The site on this target, a CpXC domain-containing protein from Mycoplasmatota, is built from loops, short stretches of helix and a piece of strand, with a few aliphatic side chains set among polar and charged ones. A helical minibinder has to cover the nonpolar patches without stranding the polar groups beside them. All structures and binding outcomes here come from a prediction model, and none has been measured in an assay.

Target: MASKVTAKCIECGEEFKYYFGVIEELQPISLFLEAFKKDQKNYFDKKLFFEYLDNNLKDEKDYSSQNEEGKLKRCELIFAYINEFFSPDEIEMLKTNILLNFKIEIYPYVNIEEEKEKRKILNLPLLSLKLLGKDEYTRKYSTMAYTNFSDDQQFLTCPKDLKLSCKFVTEEQI

Starting binder: SEAEEAKELLKKYKGEELARNFLINLYEMAYGDKEEGIKVVEEAEKSGKIDELIDFLADKALN

This is the structural model for those sequences.
Amino acid sequence: MASKVTAKCIECGEEFKYYFGVIEELQPISLFLEAFKKDQKNYFDKKLFFEYLDNNLKDEKDYSSQNEEGKLKRCELIFAYINEFFSPDEIEMLKTNILLNFKIEIYPYVNIEEEKEKRKILNLPLLSLKLLGKDEYTRKYSTMAYTNFSDDQQFLTCPKDLKLSCKFVTEEQI
Amino acid sequence: SEAEEAKELLKKYKGEELARNFLINLYEMAYGDKEEGIKVVEEAEKSGKIDELIDFLADKALN
Repeated sequence: MASKVTAKCIECGEEFKYYFGVIEELQPISLFLEAFKKDQKNYFDKKLFFEYLDNNLKDEKDYSSQNEEGKLKRCELIFAYINEFFSPDEIEMLKTNILLNFKIEIYPYVNIEEEKEKRKILNLPLLSLKLLGKDEYTRKYSTMAYTNFSDDQQFLTCPKDLKLSCKFVTEEQI
Repeated sequence: SEAEEAKELLKKYKGEELARNFLINLYEMAYGDKEEGIKVVEEAEKSGKIDELIDFLADKALN
């Protein structure tokens, strides 16, 4: 479930977009981590991951109707996307630890700039990994802060003033 | 406990690369020497003593 929230700052009058949940672009990452957690196999190993993909896509007509070269090409694209998403440190964490749980969703951040006019909402992946025997890992972005809701959920963080001054206007499912 | 959970999962997934990597990681957590950990795990594999090594390292690193 993913949503786009529009809110308007009562101080500066500007509207901002705040994204939440598992957007379509993150669905392959969410599915990868579920498979990793379920099977506890190093799915960064191409052979293991392609065996997994072939088995899980065999009932899809667009995939099953392709020759072996086409199937391989599709698996290569998915594998490349996953490897580009994770940092080298995150890949190493997953390759050398038991994954107990994870969170992956789009989340609105404020890019913290000295000049208020340059501050904006950036909707970036929020990735957390619970690895056995370790404190929960959460992906960090330098010079970014989380946005917040007011207690009544009618206001969100305005990037310009960093206050809960952006009043909720609409929400749409995406 | 985390040590008991690690023993269960490492024995369940014995033979898998990820389980082997995690066992080496437990050695590194306990002793700070990854290269020695690799050698220790290889010797346990050759001698058929993986279960004992799992029990020992899980307790050492996670208790």

The 63-residue binder, our first incumbent, presents its first two helices to the target. Each round modifies the incumbent and is judged against it.

## Round 1: E5V+L18Y+M29S

The binder's E5 in helix 1 rests on target L132. In helix 2, L18 lies against target F36, Q40, K41 and I98, and M29 grazes G133. The variant is predicted to bind worse. The model cannot place it reliably, so no substitution can be singled out.

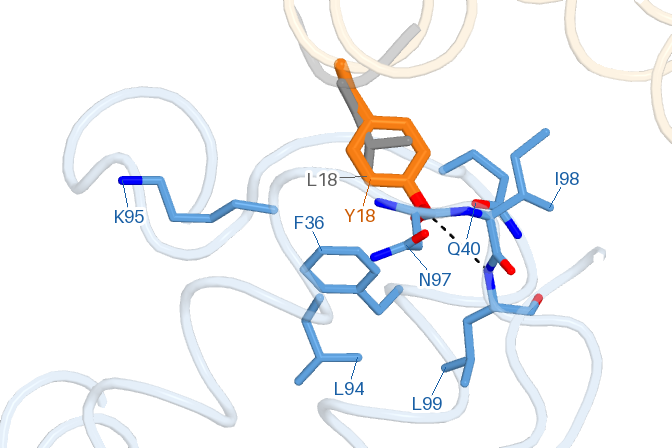
L18Y near target F36, Q40 and I98, with the old side chain gray, the new one orange and target residues blue. Dashes in these pictures mark polar contacts in a single prediction; a bond that most other predictions lack is treated as absent in the text.

## Round 2: E5F+L18F+F22Y

Positions 5 and 18 turn aromatic, and a hydroxyl is added to F22, which covers target T96, N97, I98 and L132. Predicted binding is far weaker. The docking is uncertain, though crowding by the added bulk is plausible.

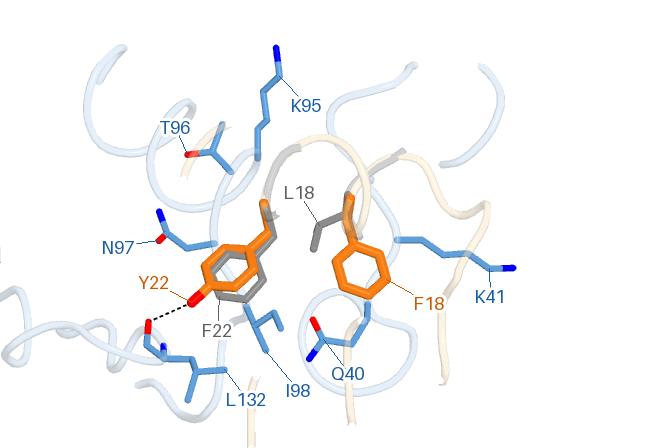
L18F and F22Y beside target Q40, T96, I98 and L132.

## Round 3: E17L

E17, early in helix 2, hydrogen-bonds to target N42 but sits near the like charge of D45. Leucine is disfavored by the calculation and leaves no dependable pose. Losing the hydrogen bond may cost more than removing the repulsion saves.

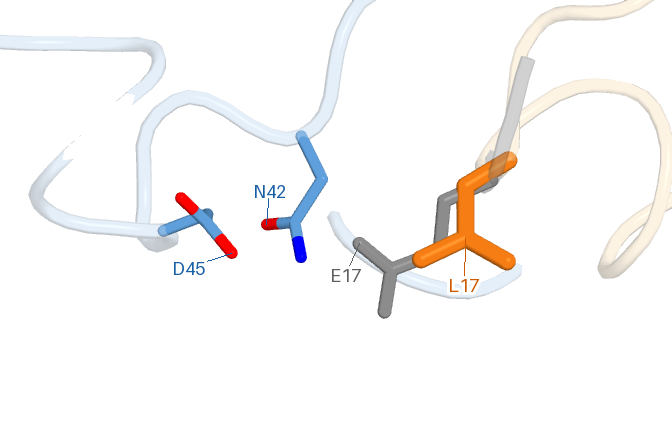
E17L with target N42 and D45.

## Round 4: L18F

This time only L18 changes, where it lies between target Q40 and I98. The substitution is predicted to weaken binding greatly, and the complex is poorly defined. Since the tyrosine variant also lost, I infer that a ring fits badly here.

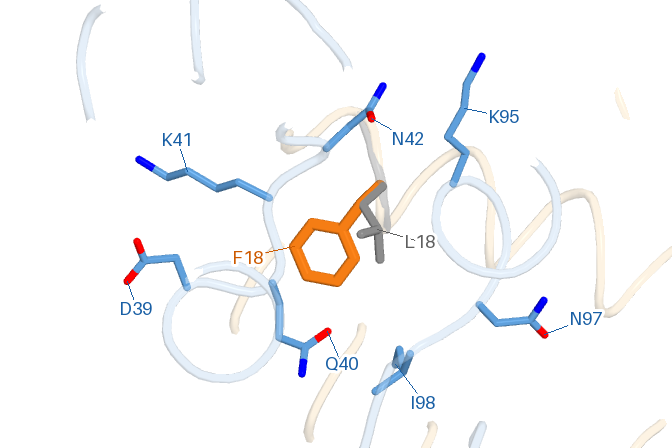
L18F laid onto the earlier pose, near target Q40, K41 and I98.

## Round 5: N21E+F22L

N21 hydrogen-bonds to the backbone of target K95 and leans on T96, while F22 covers the surface around I98. The pair scores far below the incumbent, without a trustworthy placement. Glutamate cannot donate a hydrogen bond as asparagine does, but the leucine could equally be responsible.

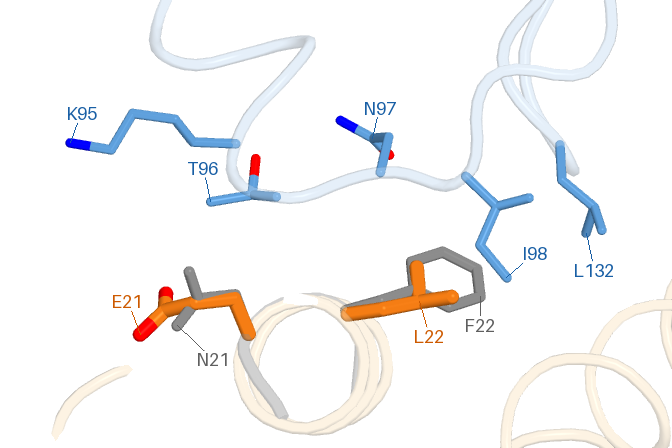
F22L and N21E laid onto the earlier pose, beside target K95, T96 and I98.

## Round 6: L18V+F22S

Both helix 2 residues that meet target I98, L18 and F22, become smaller. This is predicted to strengthen binding greatly, and the variant becomes the incumbent.

V18 now sits on target T96, N97 and I98, while S22 hydrogen-bonds to the I98 backbone and touches I98 and L132. Helix 1 also resettles: L10 reaches target L132, E5 leaves it, and E2 leaves G133. The repulsion between binder E17 and target D45 disappears. Smaller side chains probably let helix 2 get close enough to use the loop's backbone, although the credit belongs to the pair.

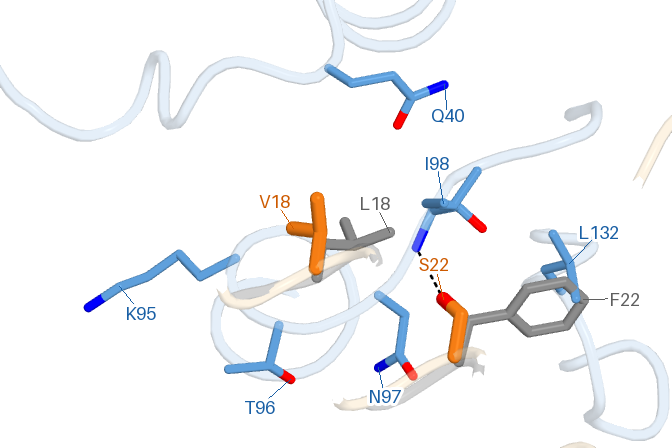
L18V and F22S, with the old binder laid onto the new pose, near target T96, N97, I98 and L132.

## Round 7: A19V

A19, in helix 2, just brushes target I98. With valine, predicted binding is much weaker. That contact remains marginal and does not explain the loss; perhaps the branched side chain disturbs the binder's own packing.

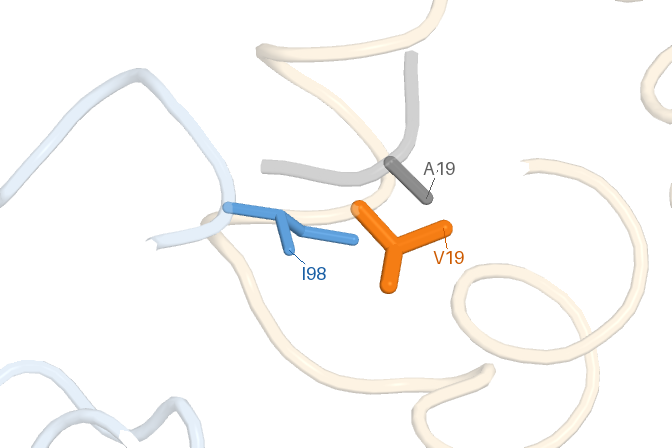
A19V beside target I98.

## Round 8: E2D

E2, at the start of helix 1, now makes only glancing contact with target K130. Aspartate is favored by the calculation and is kept. D2 has no persistent partner on the target, so the contacts leave this gain unexplained.

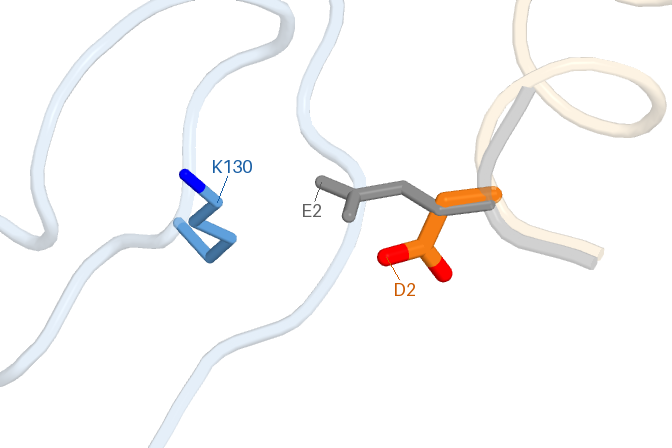
E2D near target K130.

## Round 9: E5L+E8K+Y13F

In helix 1, E5 skims target L100, E8 has no regular partner, and Y13 lies on Q40 while hydrogen-bonding to the D39 backbone. Together the substitutions score below the incumbent. L5 settles against L100, K8 stays unengaged, and F13 touches D39 and Q40 without the hydrogen bond, a possible source of the loss.

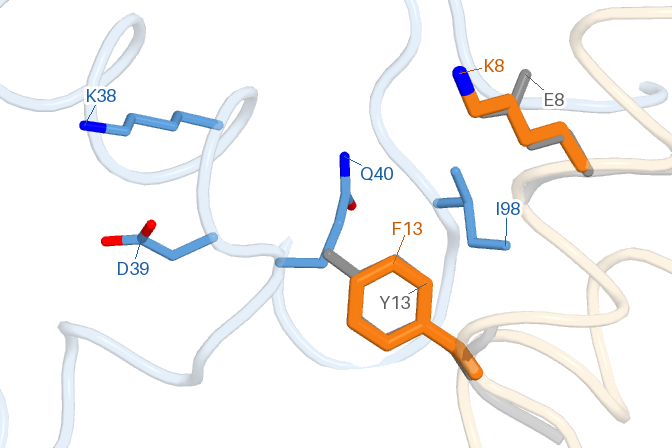
Y13F and E8K, with target K38, D39, Q40 and I98.

## Round 10: Y13F

Alone, this removes just the hydroxyl that bonds to the target's D39 backbone. The variant is predicted to bind worse. The ring still lies against D39 and Q40, which suggests that the hydrogen bond itself matters.

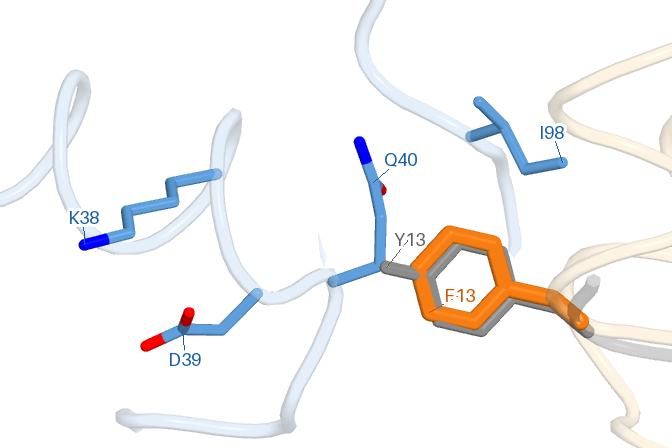
Y13F beside target K38, D39 and Q40.

## Round 11: E5L

E5, at the fringe of target L100, is now replaced on its own. Leucine is predicted to weaken binding. The L100 contact seen in round 9 does not persist, so a soluble, helix-friendly glutamate seems to be given up for no reliable return.

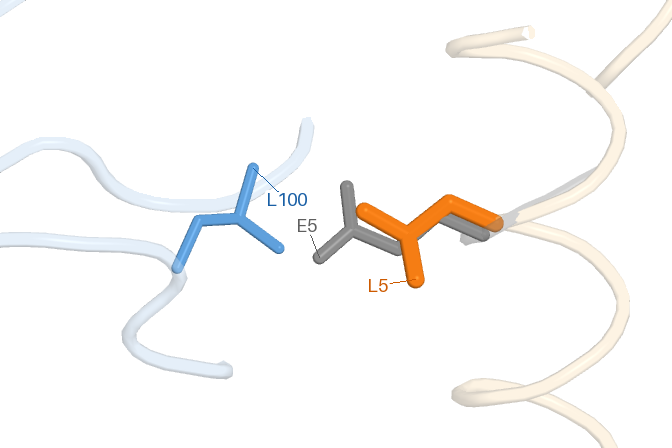
E5L near target L100.

## Round 12: L9Q+N25S+L26V

L9 in helix 1 rests on target I98. In helix 2, N25 hydrogen-bonds to target N97 and the L132 backbone and touches G133 and K134, while L26 covers L132 and G133. The combination scores above the incumbent and replaces it.

Q9 spans I98 and L100, S25 keeps the N97 bond and the G133 contact, and V26 largely withdraws. Binder E5 now rests on L100, and Y13 gains I98 and bonds to the K38 backbone. Trimming helix 2 may again ease the fit, but the individual contributions are unknown.

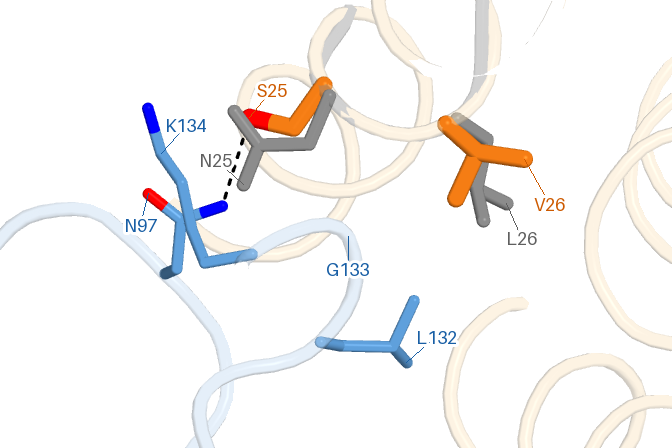
N25S and L26V beside target N97, L132, G133 and K134.

## Round 13: E16F

E16, in the loop between the first two helices, only grazes target Q40. Phenylalanine is strongly disfavored by the calculation, and the binder's position becomes uncertain. A large nonpolar ring probably suits this polar edge poorly.

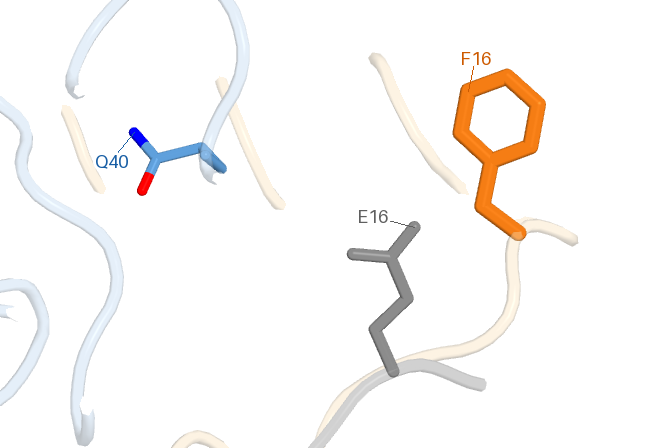
E16F laid onto the earlier pose, near target Q40.

## Round 14: Y13H+S25L+L62F

Y13 bonds to the target's K38 backbone and S25 to N97, whereas L62 in helix 4 has no lasting target contact. Predicted binding is far weaker, with no reliable pose. Two hydrogen-bonding hydroxyls go at once, a likely cause, though no substitution is isolated.

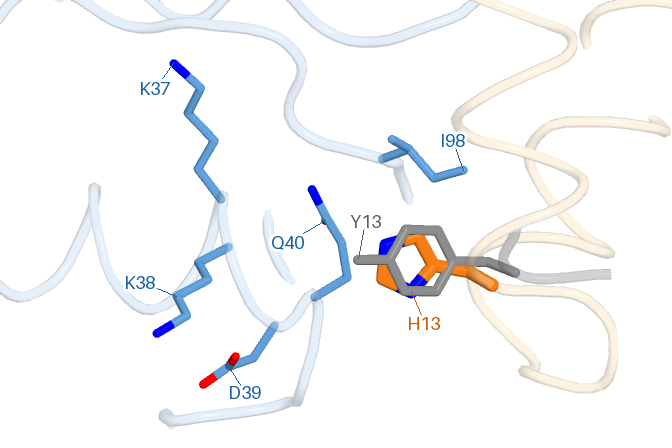
Y13H with target K38, Q40 and I98.

## Round 15: E17P+A19M+S22L

E17 and A19 lightly touch target T96 and I98 respectively, and S22 holds the I98 backbone. The variant scores far below the incumbent and cannot be docked with confidence. Leucine cannot make serine's hydrogen bond, but the proline or the extra bulk at 19 could also contribute.

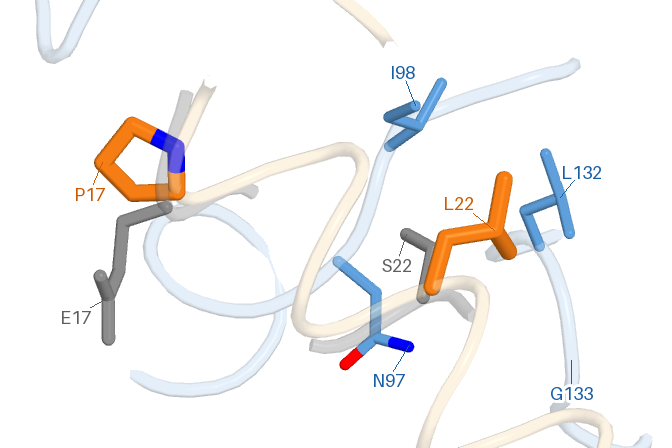
S22L and E17P laid onto the earlier pose, with target N97, I98 and L132.

## Round 16: V18I+V26L

V18 sits on target T96 and I98, and V26 skirts L132 and G133; each grows by one carbon. The pair is predicted to bind worse. I18 reaches target F36, Q40, K41, K95, N97 and I98, and L26 meets L132. However, binder N21 loses its bond to the T96 backbone, L10 moves from L132 to I98, and Y13 leaves I98. The added bulk apparently shifts the binder out of a better seat.

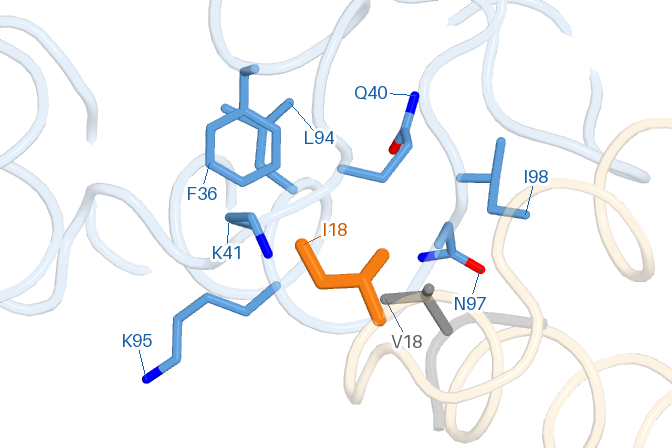
V18I among target F36, Q40, K41, N97 and I98.

## What the target wants

The best design is that of round 12, which carries E2D+L9Q+L18V+F22S+N25S+L26V. It is predicted to bind far better than the start, with a confidently modelled interface.

Final binder: SDAEEAKEQLKKYKGEEVARNSLISVYEMAYGDKEEGIKVVEEAEKSGKIDELIDFLADKALN

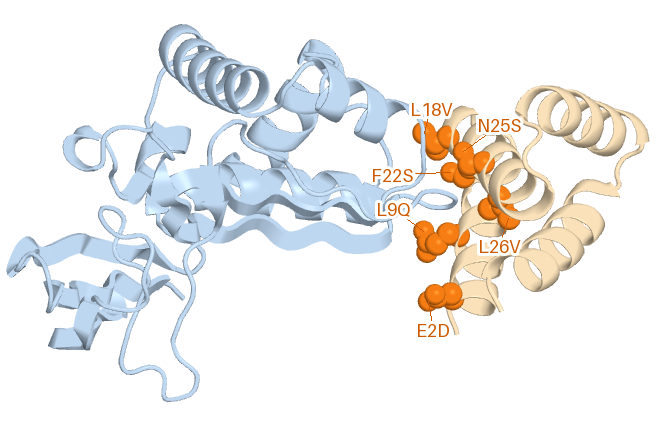
The final complex, with the target pale blue, the binder pale orange and side chains that differ from the start as orange spheres.

The predictions favor a compact face on helix 2 against the target's T96–I98 stretch: valine at 18, and small polar side chains at 21, 22 and 25. N21 bonds to the T96 backbone, S22 to the I98 backbone and S25 to N97, with M29 resting on G133 and K134. From helix 1, A6 and L10 cover target L132, E5 and Q9 meet L100, and Y13 lies on Q40 and I98, its hydroxyl bonded to the K38 backbone.

The calculations disfavor rings at binder positions 16 and 18, valine at 19, leucine at 5 and loss of the Y13 hydroxyl. Larger side chains at 22, 25 and 26 also fare worse, though only combinations test them. Overall, they favor a close fit with hydrogen bonds to the target's backbone over added hydrophobic bulk.